# Minibinder substitutions against a large polyvalent protein-associated domain

The target was a large polyvalent protein-associated domain-containing protein from Pseudomonadota.

Target sequence: MQLTQSHIERINRLWLAMSCDKWDESKHPRAANGQFGKGSGNSPEKKSSNTEIPSLKGNELGSYKDMKELRQKARLYALNFTGKSFANSETGNEISVAMSGVKHTIAGASEDLVKTIPAIPDLIRTATLLETKPDKHGDVNSLGVEIYQAKLSVGGREREIIMTVKHWKDGRRYYDHGYMKR

Starting binder: SLDDEIDQLFSELIAFLNKSVVLFEAYFAAHGGNVPPEVKKAYEYTLMMRQAFRNFRSYFKKFPLDEKRELLGFLKYAKAALDIGADEDAQ

In silico complex, binder last:
């Protein structure tokens, strides 16, 4: 049993199939809803320093040749936490993450923003709730939108991330979108 | 059942990726670090995919029915992509 060129080709074909967004296409954030993942934040890096902001080295997604590959790696990395919920320490709110929110964040995003995807669970946990807005565009199931701000160190540089979270009438909260504040 | 079918496909995909890791690591041991970039890249893909599939396998049973059906469709597609060349690889 040895590594063959055919085996490499099979790995590469599976990788390409994983790049397809078919399985993460949720028409409704509640399809991945918060019924699952409550209390299940599985992060092993619980060196929970009481005052430290979350940090990344900046290479967690590995090497890439272009932005298409980088976004693909971000989506694959996000499989480690999509479908789960994370409690915001300030508010106690349980916020669920679905692939649709990750895709929203990385669509057209800068390299720097895409590289922050691995931190989403920690960003949710440490964020400050800045604002709650009503959802005037008439989704009868929406209570509104919450705006959170978190700090993140990337390679020693401090960055500020803004996250929008959709709040539904059944009580569920979903990460909707992230962007860098500047 | 739908859950059993999904679980079985995850089992098969993860088993292939586990075998792949063994093959890559044996290759690295035999070649010391003189590893073509394409081999190193495929190893990285293998590790990322294995972790993702293991995580999703632990979680999917809580999905609504329509999401499980979409997941099944994806897993069948992934398995079909994997099965291309399986006979040659078994050499």
């Amino acid at each position: 049993m040895q590594l063959t060129q055919s085996h490499i080709e099979r790995i590469n074909r599976l990788w390409l199939a994983m790049s397809c967004d078919k399985w993460d296409e949720s028409k409704h954030p509640r399809a991945a809803n918060g019924q699952f993942g409550k209390g299940s934040g599985n992060s092993p890096e619980k060196k929970s320093s009481n005052t430290e902001i979350p940090s990344l080295k900046g290479n967690e997604l590995g090497s890439y040749k272009d932005m298409k590959e980088l976004r693909q790696k971000a989506r694959l990395y996000a499989l480690n936490f999509t479908g789960k919920s994370f409690a915001n320490s300030e508010t106690g709110n349980e916020i669920s993450v679905a692939m649709s929110g990750v895709k929203h964040t990385i669509a057209g995003a800068s390299e720097d923003l895409v590289k922050t995807i691995p931190a989403i669970p920690d960003l949710i946990r440490t964020a400050t709730l800045l604002e709650t807005k009503p959802d005037k565009h008439g989704d009868v199931n929406s209570l509104g939108v919450e705006i959170y701000q978190a700090k993140l160190s990337v390679g020693g540089r401090e960055r500020e991330i803004i996250m929008t979270v959709k709040h539904w009438k059944d009580g569920r909260r979903y990460y909707d979108h992230g962007y860098m504040k500047r | 059942s739908l859950d059993d079918e999904i679980d079985q496909l995850f089992s098969e995909l993860i088993a292939f990726l586990n075998k792949s890791v063994v093959l890559f690591e044996a290759y690295f041991a035999a070649h010391g670090g003189n590893v073509p970039p394409e081999v190193k890249k495929a190893y990285e893909y293998t590790l990322m995919m294995r972790q993702a599939f293991r995580n999703f396998r632990s979680y999917f049973k809580k999905f609504p029915l329509d999401e499980k059906r979409e997941l099944l469709g994806f897993l069948k597609y992934a398995k079909a992509a994997l099965d291309i060349g399986a006979d040659e690889d078994a050499q």

All structures and binding changes described here were predicted computationally, not measured.

## L23N and P64Y

Engineered into the starting design, L23N and P64Y were predicted to loosen binding. Binder L23, on helix 1, had rested against target M1, Q2, L3 and H7, while loop residue P64 had met target A31. The variant could not be placed reliably on the target, so neither substitution could be singled out. The starting design remained the parent.

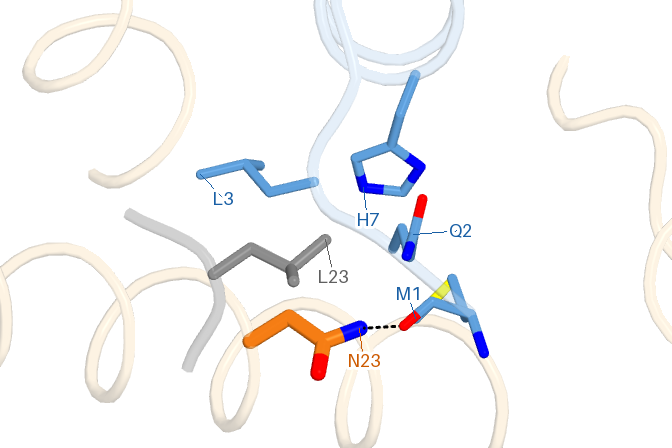
L23N beside target M1, Q2, L3 and H7, with the old side chain gray, the new one orange and target residues blue. Each close-up shows one of several predicted models, with close polar atoms joined by dashes; the description keeps to bonds found in a majority of the models.

## F56I

With F56I, predicted affinity was maintained. The phenylalanine on binder helix 2 had leaned on target W23, whereas isoleucine only grazed target L79. Losing the aromatic contact at no apparent cost suggested that it had contributed little. The parent was kept.

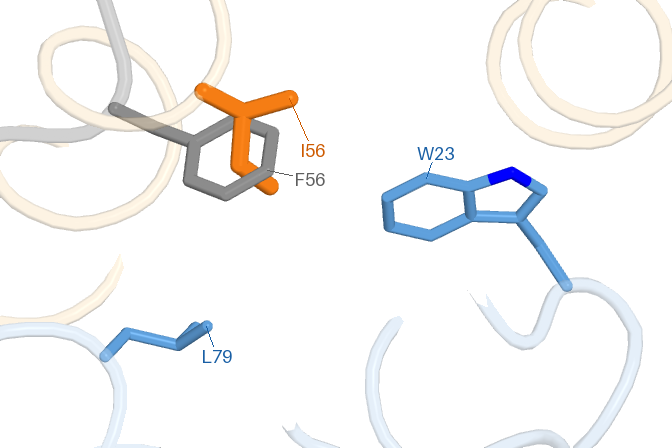
F56I with target W23 and L79.

## F56Q

F56Q improved modelled target engagement relative to the parent. Glutamine also gave up target W23, but it lay against target L79 and hydrogen-bonded to the backbone of L79 and T82. Neither phenylalanine nor isoleucine can make such bonds through its side chain, so satisfying the target backbone was a likely source of the gain. This design became the parent.

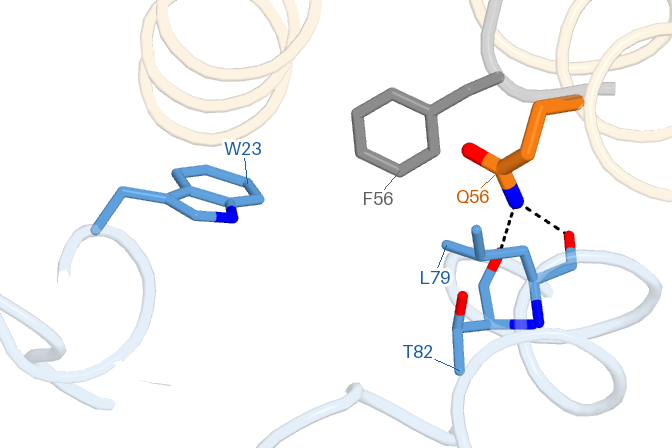
F56Q with target W23, L79 and T82.

## Y59M and E70L

Relative to the parent, Y59M with E70L did not appreciably alter the predicted association. On binder helix 2, methionine kept the tyrosine's contact with target K84. On helix 3, leucine settled against target H28, which glutamate had only brushed. Gains and losses may have cancelled, since binder Y45 and N55 stopped packing against target K73 and N80, respectively. Neither substitution was retained.

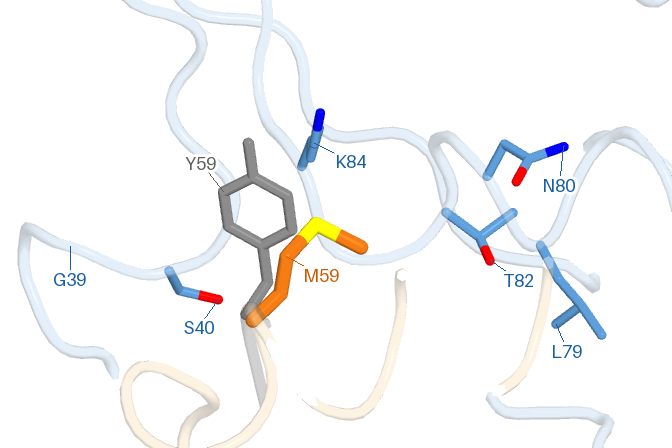
Y59M among target G39, S40, L79, N80, T82 and K84.

## T46V

The T46V variant was expected to be about as able to bind as the parent. At this helix 2 position, both side chains sat against target I11. Valine replaces threonine's hydroxyl with a methyl group at nearly the same size, so extra hydrophobicity alone seemed to offer little. The parent stayed in place.

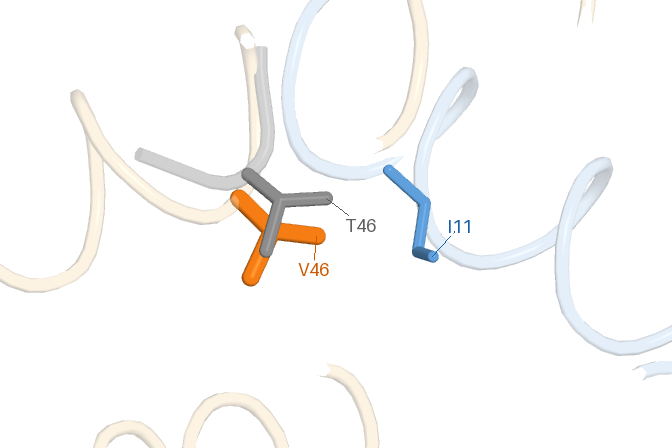
T46V next to target I11.

## L23K and F63L

L23K and F63L left an equally good binder in the prediction. Lysine still lay against target M1, L3 and H7, plausibly using its long aliphatic stem much as leucine would. In the binder loop after helix 2, F63 had rested on target G83, which the smaller leucine scarcely reached. The pair was tolerated but not carried forward.

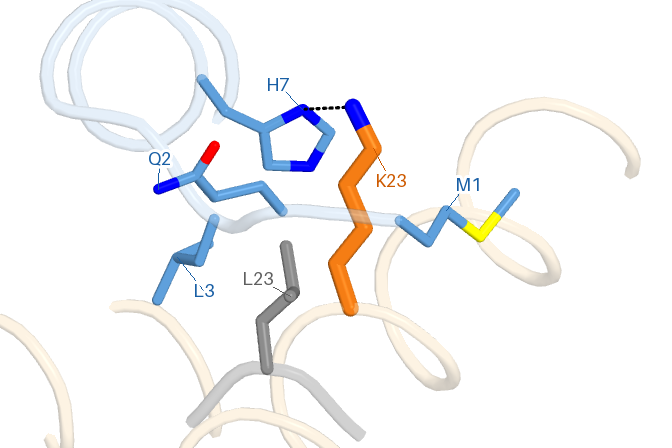
L23K with target M1, Q2, L3 and H7.

## A78M and I84Y

Introduced together, A78M and I84Y loosened predicted binding. On binder helix 3, methionine pressed against target L14, A17 and M18, where alanine had made little contact. Y84 still touched target R13 but lacked the backbone hydrogen bond that I84 had made to it, and binder D89 lost its hydrogen bond to target T4. The added bulk may have displaced the binder's C-terminal end, though either substitution could have been responsible. Both were dropped.

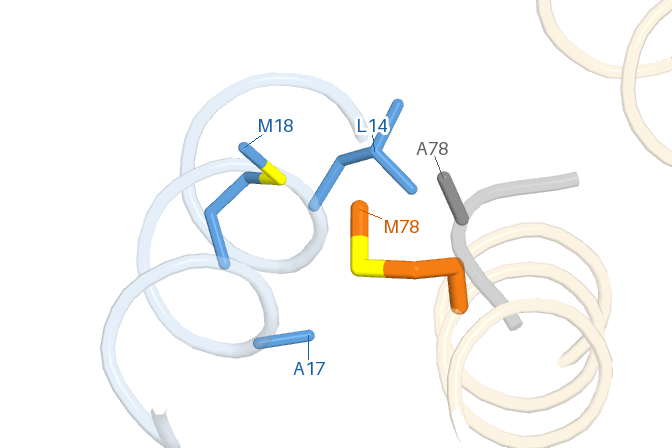
A78M with target L14, A17 and M18.

## Q51E and N55S

For Q51E with N55S, computed affinity held steady. Both helix 2 positions faced target N80. Position 51 only skimmed it before and after, while serine replaced the asparagine's hydrogen bond to N80 with one to that residue's backbone. A smaller polar side chain apparently sufficed, and the parent was unchanged.

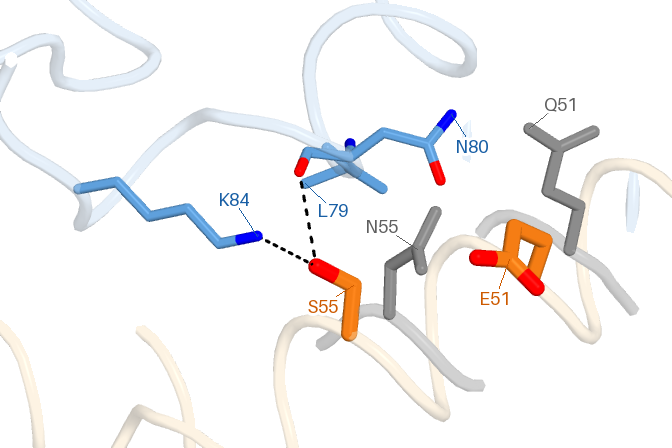
N55S and Q51E with target L79, N80 and K84.

## L23D and T46L

The combined effect of L23D and T46L was better predicted engagement than the parent's. Aspartate made only glancing contact with target M1, L3 and H7. Leucine kept position 46 against target I11, and binder L17 regained contact with target L14. A larger hydrophobic side chain could have filled the space beside I11 more fully, but this design alone could not separate the two effects. Both substitutions entered the new parent.

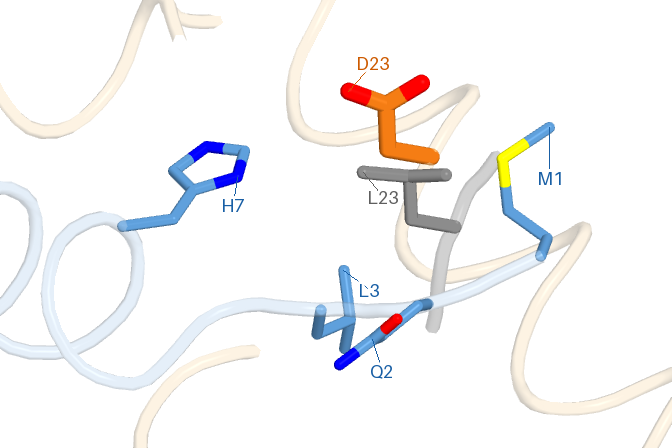
L23D with target M1, Q2, L3 and H7.

## L46T

Relative to that parent, L46T greatly weakened the modelled association. Threonine still touched target I11, but binder F24 shifted from I11 to target I8, and the backbone of binder A81 lost its hydrogen bond to target R13.

Because D23 stayed, this reversion isolated leucine's importance in this background. Taken with the neutral valine result, it suggested that position 46 benefited from reach as well as nonpolar character. L46 was retained.

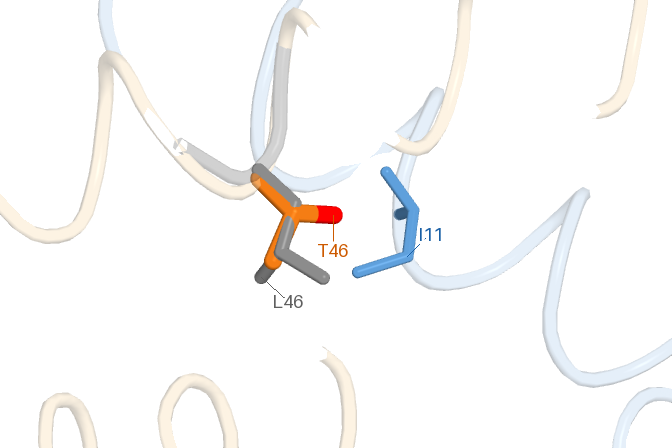
L46T next to target I11.

## F63M

The F63M variant was predicted to be far better able to bind. Methionine kept the binder loop against target G83. The more telling change was at binder Y59, which now packed against target T82 and hydrogen-bonded to the backbone of target L79 and T82.

A flexible, unbranched side chain may have let the tyrosine settle while still reaching G83, something leucine had hardly managed in the earlier paired design. This became the parent.

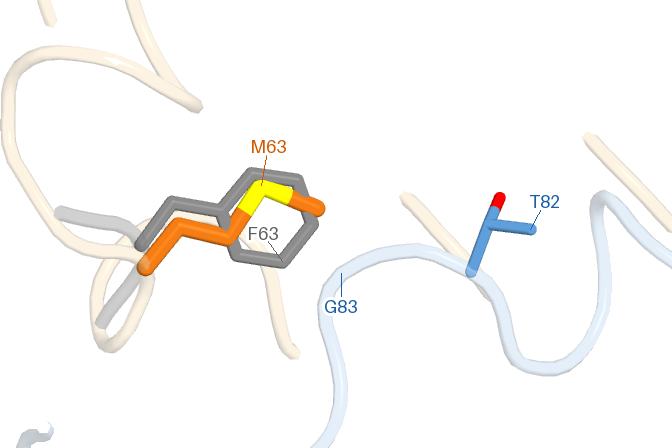
F63M with target T82 and G83.

## L17F

L17F left a much weaker binder in the prediction. Both side chains reached from binder helix 1 to target L14, and the small changes elsewhere did not explain the drop. One possibility is that the rigid ring fitted poorly in a space suited to leucine. L17 was kept.

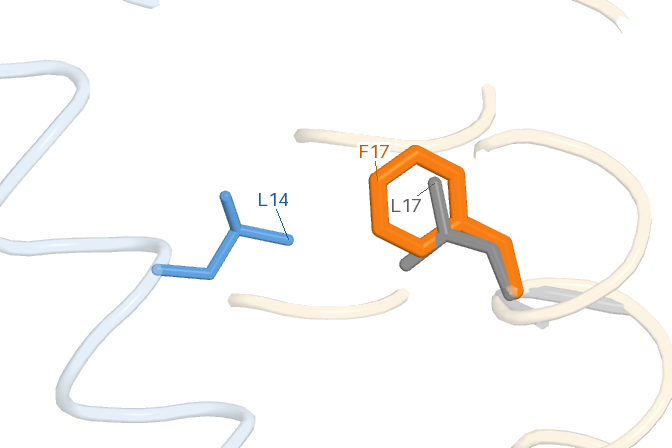
L17F next to target L14.

## F16W and D23E

Built into the parent, F16W and D23E were predicted to preserve binding. On helix 1, tryptophan covered target H7, R10 and I11 as phenylalanine had, suggesting that this patch could accept either aromatic. Glutamate gave up the aspartate's contact with target H7 and only brushed target M1 and L3. Neither substitution was adopted.

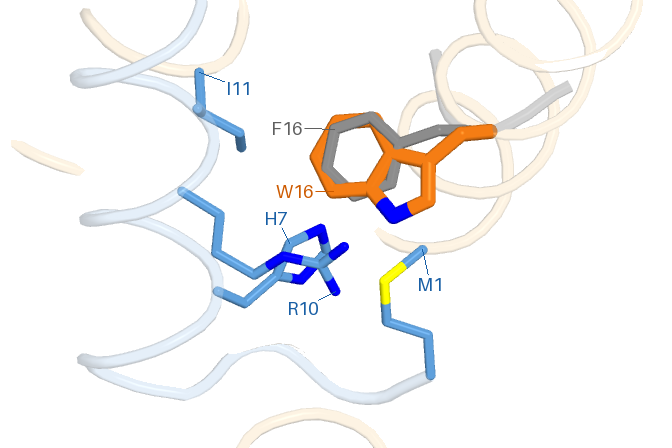
F16W with target M1, H7, R10 and I11.

## Q56N

With Q56N, predicted affinity worsened sharply. Binder Q56 had packed against target L79 and hydrogen-bonded to its backbone, but the variant gave no trustworthy complex to inspect. Asparagine carries the same amide on a chain one methylene shorter, so it may have been unable to reach. Glutamine stayed.

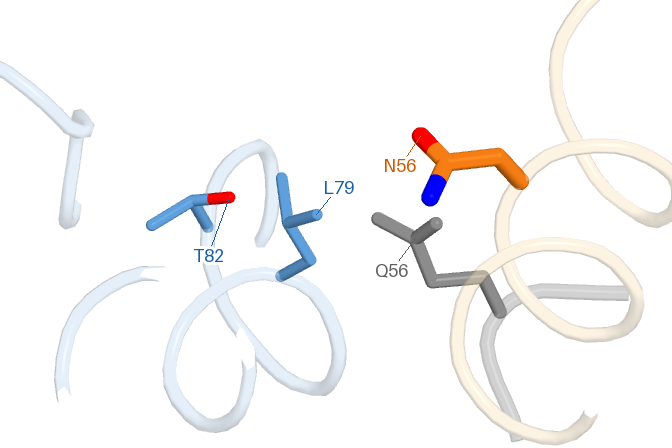
Q56N with target L79 and T82.

## Y59K

Y59K greatly reduced modelled engagement relative to the parent. Lysine kept only the contact with target K84, placing like charges together and forfeiting the hydrogen bonds to the target backbone at L79 and T82. Binder Q56 and M63 also lost their packing, and binder D66 lost its salt bridge to target R172.

Methionine had been tolerated here alongside E70L, but it was uncharged, and Y59 had not yet formed those hydrogen bonds. Charge, the lost bonds or both could therefore explain the difference. Y59 was retained.

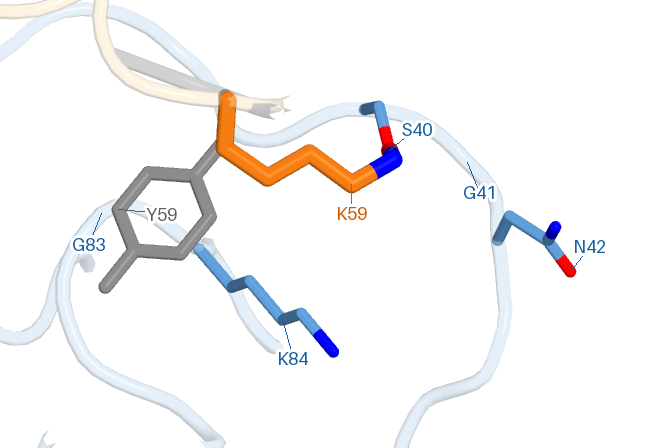
Y59K with target S40, G41, N42, G83 and K84, the old binder superimposed on the new pose.

## E44D and R69K

Compared with the parent, E44D and R69K left the predicted association essentially unchanged. On binder helix 2, the shorter aspartate kept the salt bridge to target K73 and avoided the glutamate's close approach to the like-charged target E69, with no evident net benefit. Position 69 on binder helix 3 made no consistent target contact with either side chain. The parent was kept.

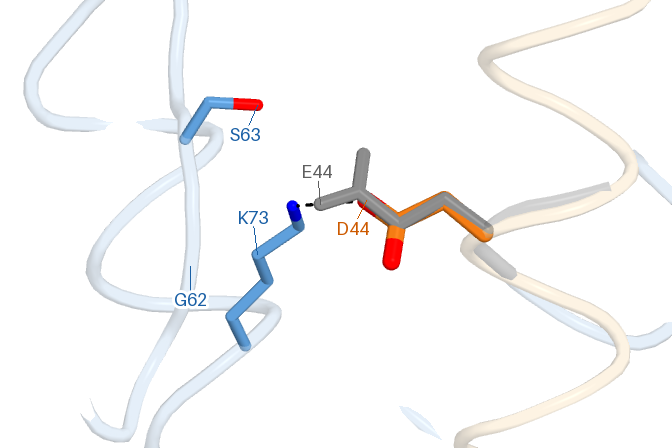
E44D with target G62, S63 and K73.

## The final design

The best design was the one produced by F63M, carrying L23D, T46L, F56Q and F63M. It was predicted to bind far better than the starting design, and its interface was modelled with confidence.

Final binder: SLDDEIDQLFSELIAFLNKSVVDFEAYFAAHGGNVPPEVKKAYEYLLMMRQAFRNQRSYFKKMPLDEKRELLGFLKYAKAALDIGADEDAQ

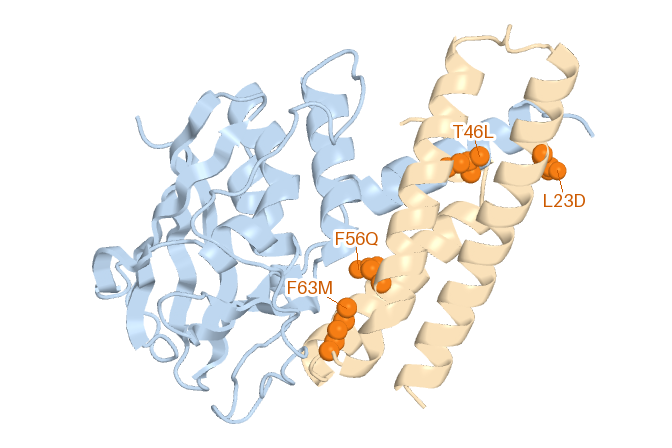
The whole final complex, with the target pale blue, the binder pale orange and side chains that differ from the start as orange spheres.

## What this target wants from a binder

The predictions favored well-fitted hydrophobic side chains over the target helix bearing I11, L14, W15 and M18. Binder L46 and L17 had the most direct support, and position 16 accepted either phenylalanine or tryptophan. Binder F24, Y45, M48, M49, F53 and F74 completed this surface, although they were never varied.

Along target L79 to K84, the predictions favored side chains able to hydrogen-bond to the backbone: glutamine at binder position 56 and tyrosine at 59, supported by methionine at 63 against target G83. There was more latitude at binder positions 23, 51 and 55, and either acidic residue at 44 could pair with target K73.

The changes to avoid, by these predictions, were shortening binder L46 or Q56, enlarging L17 to phenylalanine and putting lysine at 59. The combinations of L23N with P64Y and A78M with I84Y were also disfavored, though each was assessed only as a pair.